# Minibinder variants against a RelE/ParE family toxin

The target is a bacterial type II toxin-antitoxin system RelE/ParE family toxin.

Target sequence: MRKLMTKHFVKWDSKQKIPIDDLETALEEVGSGIYEANLGGHIYKKRIRFAGQGKSGSGRTIVCYKKGSRIIFIHGFSKNEKSNLSPKELFVFKELAKILLSFSESEIDIAVQNGDLKEVAT

Starting binder: DSDLEGLSPEERREKIKFRQELELERQAKEAIGRLRREGKSGQAVVAAYAYYMIAIMKTLFGPDAQ

A model of the two together, with the target as the first chain:
Amino acid sequence: MRKLMTKHFVKWDSKQKIPIDDLETALEEVGSGIYEANLGGHIYKKRIRFAGQGKSGSGRTIVCYKKGSRIIFIHGFSKNEKSNLSPKELFVFKELAKILLSFSESEIDIAVQNGDLKEVAT
Amino acid sequence: DSDLEGLSPEERREKIKFRQELELERQAKEAIGRLRREGKSGQAVVAAYAYYMIAIMKTLFGPDAQ
Repeated sequence: MRKLMTKHFVKWDSKQKIPIDDLETALEEVGSGIYEANLGGHIYKKRIRFAGQGKSGSGRTIVCYKKGSRIIFIHGFSKNEKSNLSPKELFVFKELAKILLSFSESEIDIAVQNGDLKEVAT
Repeated sequence: DSDLEGLSPEERREKIKFRQELELERQAKEAIGRLRREGKSGQAVVAAYAYYMIAIMKTLFGPDAQ
């Protein structure tokens, strides 16, 4: 199963500096049914625990996942932000998930090469 | 436009903004679908995704979201 991040998520993580092992573990957990909420439409709320650049903390994230396909971090919340999605945001993330899950493997390869997606690799 | 009737000016503005986001989503999905049906390169499909992603994130979360 390919484990990926959007460019939007990578920008968020550049400030959080979550260790790559913790990112990978969080995605493996979602794939095993371990997450905070199933929001429907192949999107999930997932909390990542990590000891990052300071105190132990947690990253609150949105993950796109479909069994037998791929798993992708699509959004991260700031520490002071509510992690609840509005109905509007939820709809948009569900539609985004459909696009990302529709990509062929070659389209994923192109997106990774272009920097539009990034592989979660340890 | 019956969906806008009875809304405050602020509520109307938010609903119009959401409609614009839905239209961007629809346009992106249609563009990707058309490119695939026409046998266009995967590069073009990914470029359409990248454009859509940037536009949607700016609309939802502001310019800092990209």

All structures and binding effects described here are computed, not measured.

## Glu25→Val

Glu25, in the binder's first helix, lies against target Glu95. Following Glu25→Val, how does predicted binding compare with the start?

It is far better, and this variant becomes the current lead. Valine touches target Val92 as well as Glu95, probably replacing charge repulsion with a hydrophobic contact.

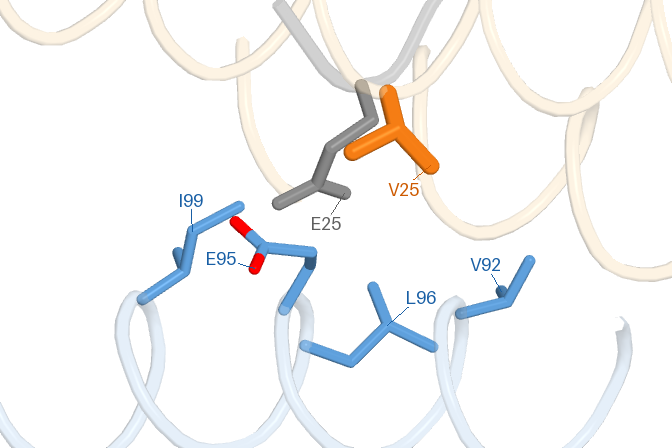
Glu25→Val, with the old side chain gray, the new one orange, and target Val92, Glu95, Leu96 and Ile99 blue. Throughout, dashed lines are the polar contacts of just the one model drawn; the text counts only contacts that most of the models share.

## Phe18→Tyr

Binder Phe18, in the first helix, rests on target Lys88. Does tyrosine enhance predicted affinity over the current lead?

No, it is comparable. Tyrosine keeps that contact, and its hydroxyl appears to add little.

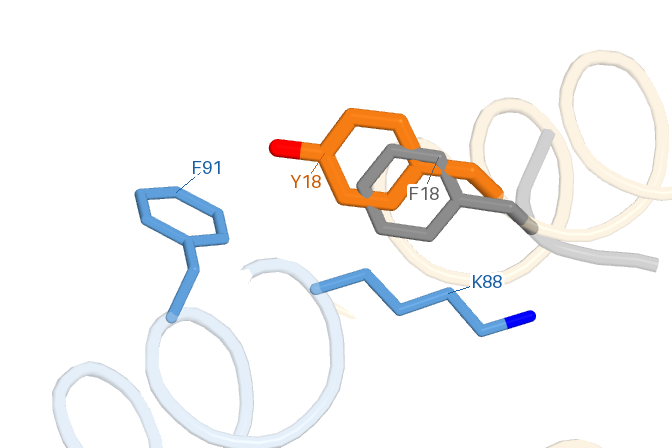
Phe18→Tyr beside target Lys88 and Phe91.

## Arg36→Asn

The first helix's Arg36 hydrogen-bonds to target Ser102 and forms a salt bridge with Glu107. Where does the asparagine variant stand against the current lead?

Behind it in predicted binding. Asparagine loses these bonds and only grazes Glu107, presumably because it is short and uncharged.

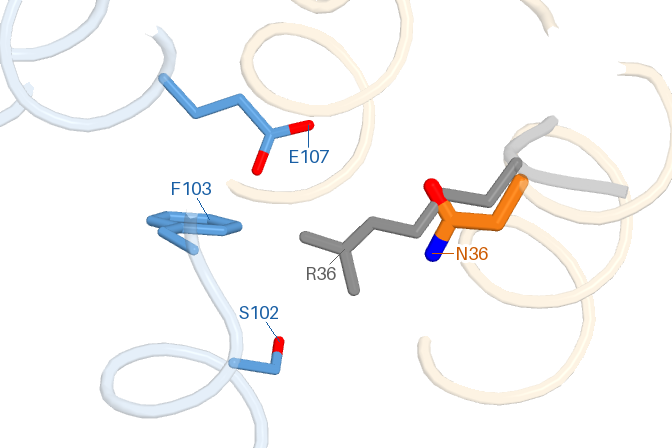
Arg36→Asn with target Ser102, Phe103 and Glu107.

## Glu21→Leu

Binder Glu21, in the first helix, forms a salt bridge with target Lys88. How does the binder compare after Glu21→Leu?

It is predicted to bind better and becomes the current lead. Leucine meets target Val92, suggesting that covering this nonpolar patch is worth more than the charge pair.

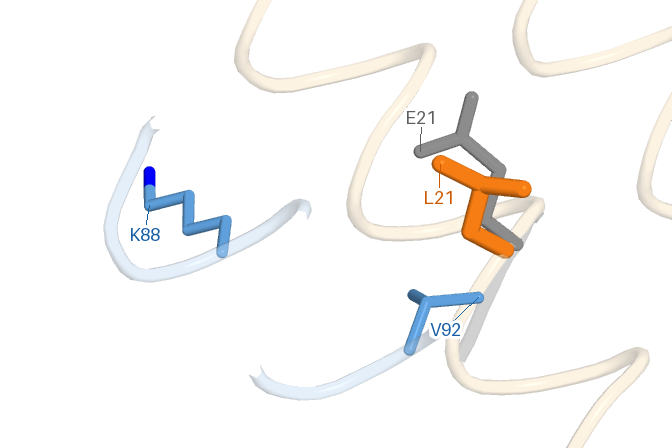
Glu21→Leu beside target Lys88 and Val92.

## Gln66→His

Gln66 ends the binder's tail and makes a backbone hydrogen bond with target Lys11. Does histidine enhance modelled affinity?

No, it is comparable. Histidine makes no lasting target contact, so that bond probably contributes little.

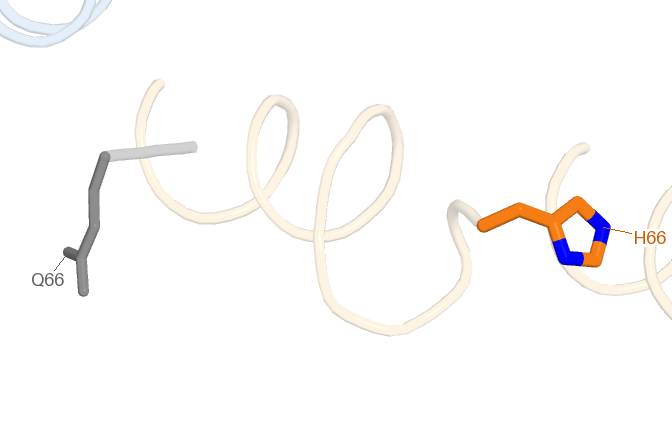
Gln66→His, with the old binder overlaid on the new pose and no target residue near enough to draw.

## Ile32→Trp

Binder Ile32, in the first helix, sits against target Ile99. Where does the tryptophan variant stand?

Far behind the current lead in predicted binding. The ring touches target Ile99, Ser102 and Phe103, but binder Arg36 loses a hydrogen bond to Ser102. The added bulk may disturb that neighboring anchor.

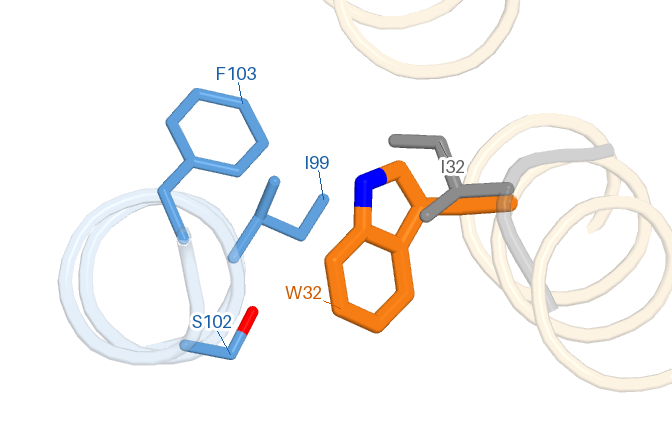
Ile32→Trp with target Ile99, Ser102 and Phe103.

## Lys29→Gln

The first helix's Lys29 forms a salt bridge with target Glu95. Following Lys29→Gln, how does predicted binding compare?

It is about the same. Glutamine hydrogen-bonds to Glu95 and touches target Ile99, which may offset the lost charge pair.

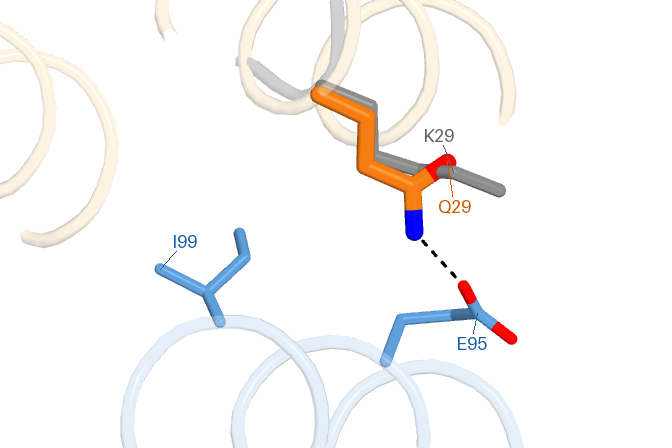
Lys29→Gln beside target Glu95 and Ile99.

## Gln66→Glu

The current lead retains Gln66 and its backbone bond with target Lys11. Does glutamate raise predicted affinity?

No, it is comparable. Glutamate merely brushes target Lys7, His8 and Lys11, perhaps because the tail is too mobile to hold a salt bridge.

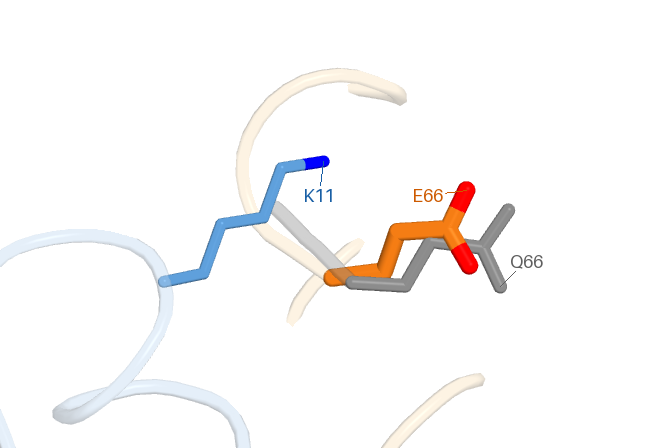
Gln66→Glu near target Lys11.

## Leu22→Gln

Binder Leu22, in the first helix, leans on target Phe91. Where does the glutamine variant stand?

Ahead in predicted binding, making it the current lead. Glutamine still touches Phe91. Binder Lys17, Phe18 and Lys29 gain contacts with target Lys88, Pro87 and Ile99, respectively, while binder Ile32 loses Ile99. The helix may settle differently, though the contacts give no clear cause.

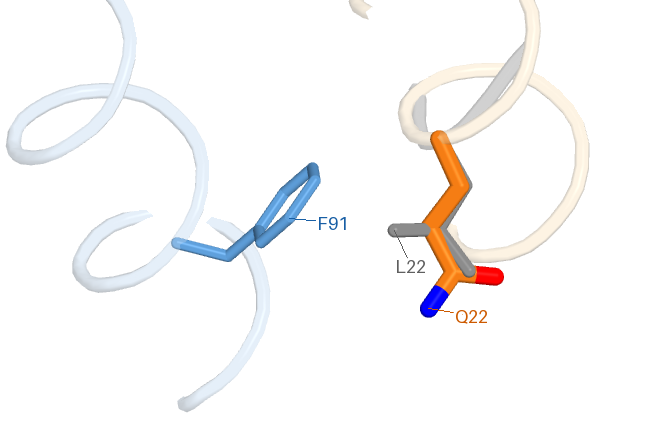
Leu22→Gln beside target Phe91.

## Tyr49→Arg

Tyr49, in the binder's second helix, nestles against target Leu100 and Phe103. How does the binder compare after Tyr49→Arg?

It is predicted to bind far worse. Arginine bonds with target Ser102 and Glu107 but leaves Leu100, and several first-helix contacts with target Pro87 and Lys88 disappear. The new bonds apparently cannot repay putting a charge on a hydrophobic patch.

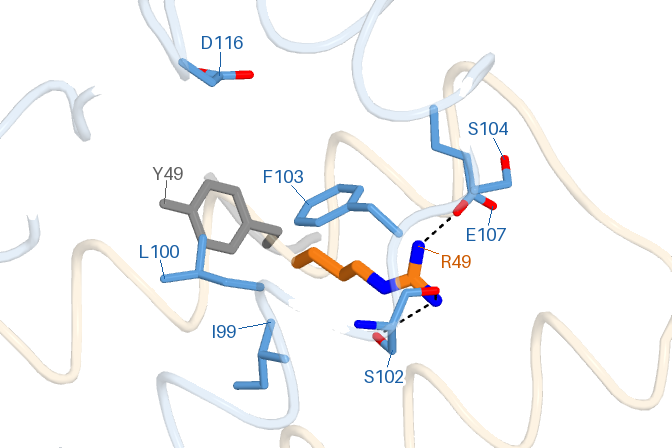
Tyr49→Arg among target residues including Leu100, Ser102, Phe103 and Glu107.

## Lys17→Trp

Binder Lys17, in the first helix, touches target Lys88. Does tryptophan enhance computed affinity?

No, it is comparable. The larger side chain meets only the same lysine, so its extra surface likely goes unused.

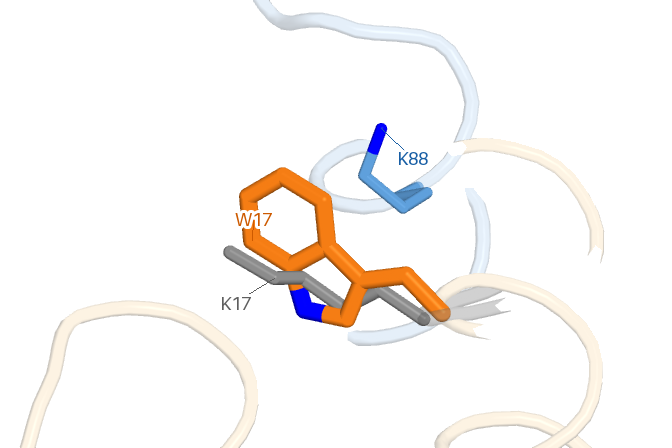
Lys17→Trp beside target Lys88.

## Val25→Tyr

In the current lead, Val25 contacts target Phe91 and Glu95. Where does the tyrosine variant stand?

Behind in predicted binding. Tyrosine also reaches target Val92, Leu96 and Ile99, hydrogen-bonding to the backbone of the first two. Accommodating its bulk or burying its hydroxyl may cost more than these contacts return.

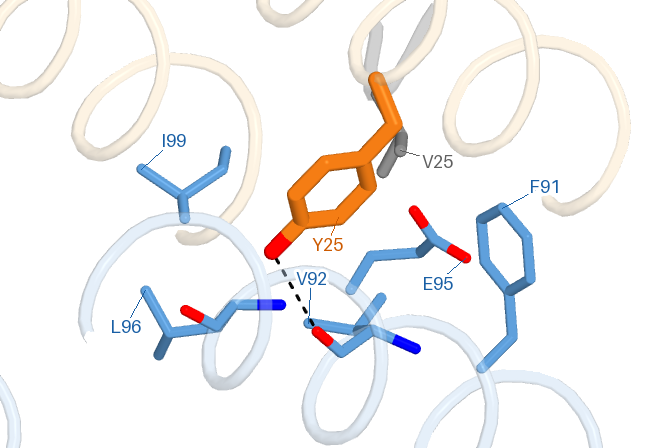
Val25→Tyr with target Phe91, Val92, Glu95, Leu96 and Ile99.

## Phe18→Gln

Binder Phe18 now spans target Pro87, Lys88 and Phe91. Following Phe18→Gln, how does modelled binding compare?

It is about the same. Glutamine keeps only the Lys88 contact, suggesting that the ring is dispensable.

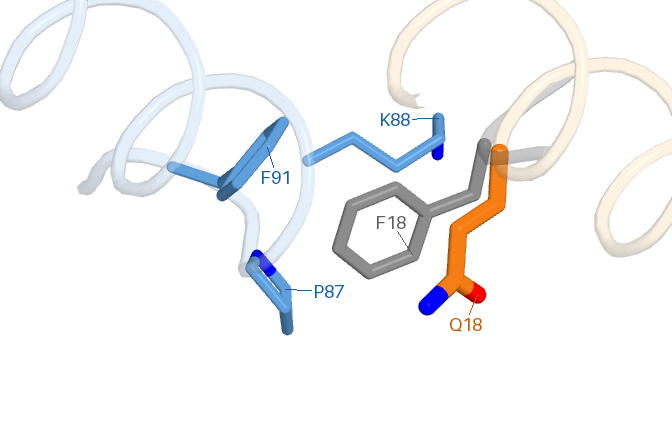
Phe18→Gln beside target Pro87, Lys88 and Phe91.

## Val25→Phe

Binder Val25 still rests on target Phe91 and Glu95. Does phenylalanine enhance predicted affinity?

No, it is comparable, and valine stays. The ring reaches the same target residues as tyrosine, which points to the hydroxyl, more than size, as tyrosine's likely problem.

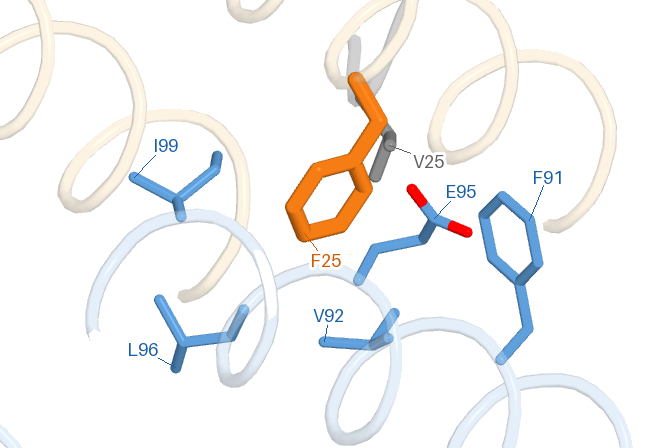
Val25→Phe with target Phe91, Val92, Glu95, Leu96 and Ile99.

## Val46→Ile

Binder Val46, in the second helix, touches target Glu107, Ile110 and Ala111. Where does the isoleucine variant stand?

Level with the current lead in predicted binding. It adds contacts with target Phe103 and Asp116, but valine apparently fills the site well enough.

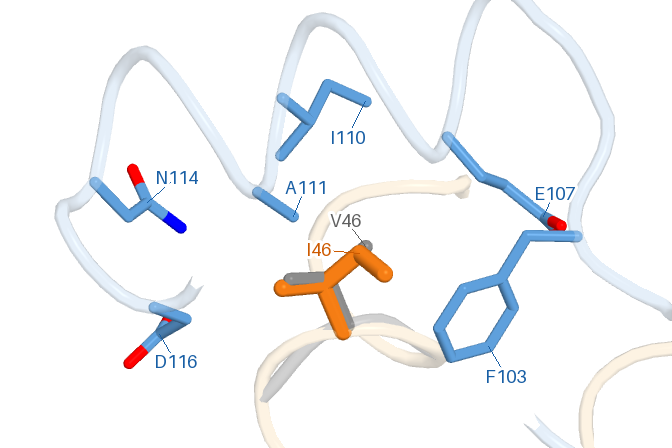
Val46→Ile with target Phe103, Glu107, Ile110, Ala111, Asn114 and Asp116.

## Val25→His

Histidine replaces binder Val25 against target Phe91 and Glu95. How does this variant compare with the current lead?

It is predicted to bind worse. Histidine keeps both contacts and hydrogen-bonds to Glu95, while binder Lys29 loses its hold on target Glu95 and Ile99. As with glutamate and tyrosine, a polar group seems ill-suited here.

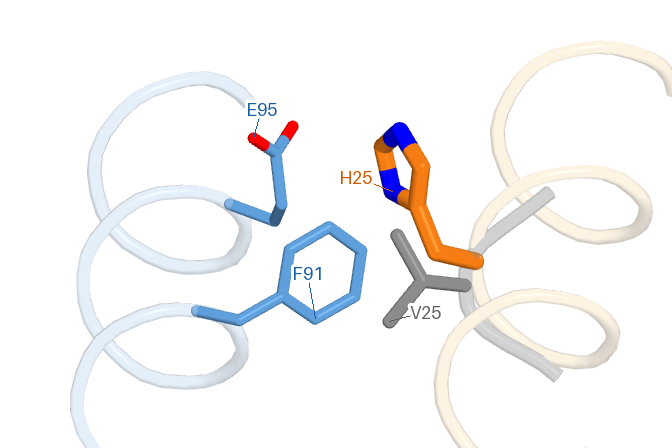
Val25→His beside target Phe91 and Glu95.

## Phe61→Arg

Binder Phe61, in the second helix, lies among target His8, His75, Glu89 and Phe93. Does arginine enhance modelled affinity?

No, it is comparable. Arginine forms salt bridges with target Glu81 and Glu89, plausibly an even trade for the aromatic packing.

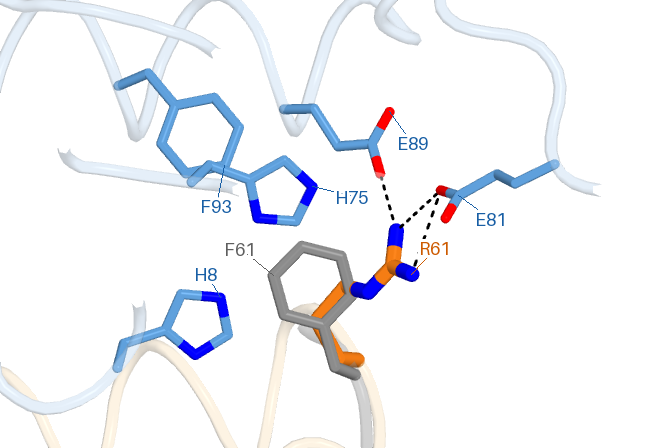
Phe61→Arg with target His8, His75, Glu81, Glu89 and Phe93.

## Gln66→Tyr

In the current lead, Gln66 touches target His8. Where does the tyrosine variant stand?

Level in predicted binding. Tyrosine lies against target Lys7 and His8 and makes a backbone hydrogen bond with Lys11, yet tail contacts again seem to matter little.

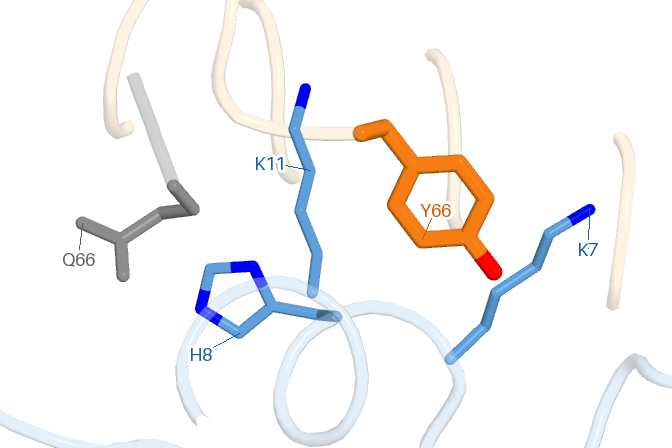
Gln66→Tyr near target Lys7, His8 and Lys11, with the old binder overlaid on the new pose.

## Lys17→Ile

Binder Lys17 still lies against target Lys88. Following Lys17→Ile, how does predicted binding compare?

It is about the same. Isoleucine keeps that contact, as tryptophan does, so neither charge nor size appears important here.

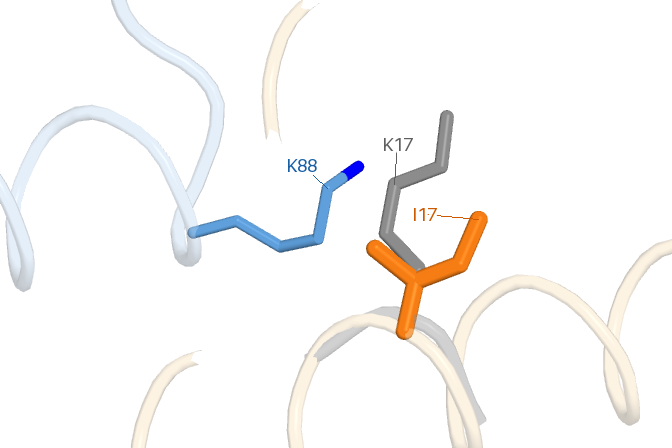
Lys17→Ile beside target Lys88.

## Glu21→Leu + Leu22→Gln + Glu25→Val

Only these edits carry forward, giving the best design overall, which is predicted to bind far better than the start.

Final binder: DSDLEGLSPEERREKIKFRQLQELVRQAKEAIGRLRREGKSGQAVVAAYAYYMIAIMKTLFGPDAQ

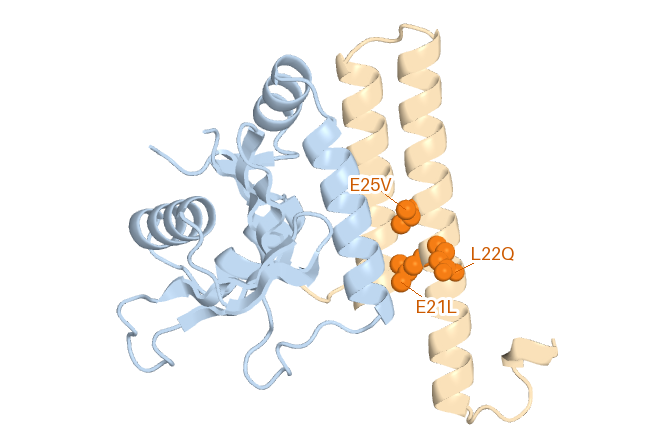
The final complex, with the target pale blue, the binder pale orange and the edited side chains as orange spheres.

## What this target wants from a binder

The predictions favor nonpolar side chains facing the target helix around Val92: leucine at binder position 21, and valine or phenylalanine at 25. Beside target Phe91, glutamine is preferred to leucine at 22, for unclear reasons.

They also favor keeping binder Arg36, long and positive enough to engage target Ser102 and Glu107, and the aromatic Tyr49 against target Leu100 and Phe103. Binder positions 17, 18, 29, 46, 61 and 66 tolerate the edits tried, without gain.

The predictions argue against polar groups at 25, tryptophan's bulk at 32, a short neutral residue at 36 and arginine at 49. Extra contacts alone do not ensure better predicted binding.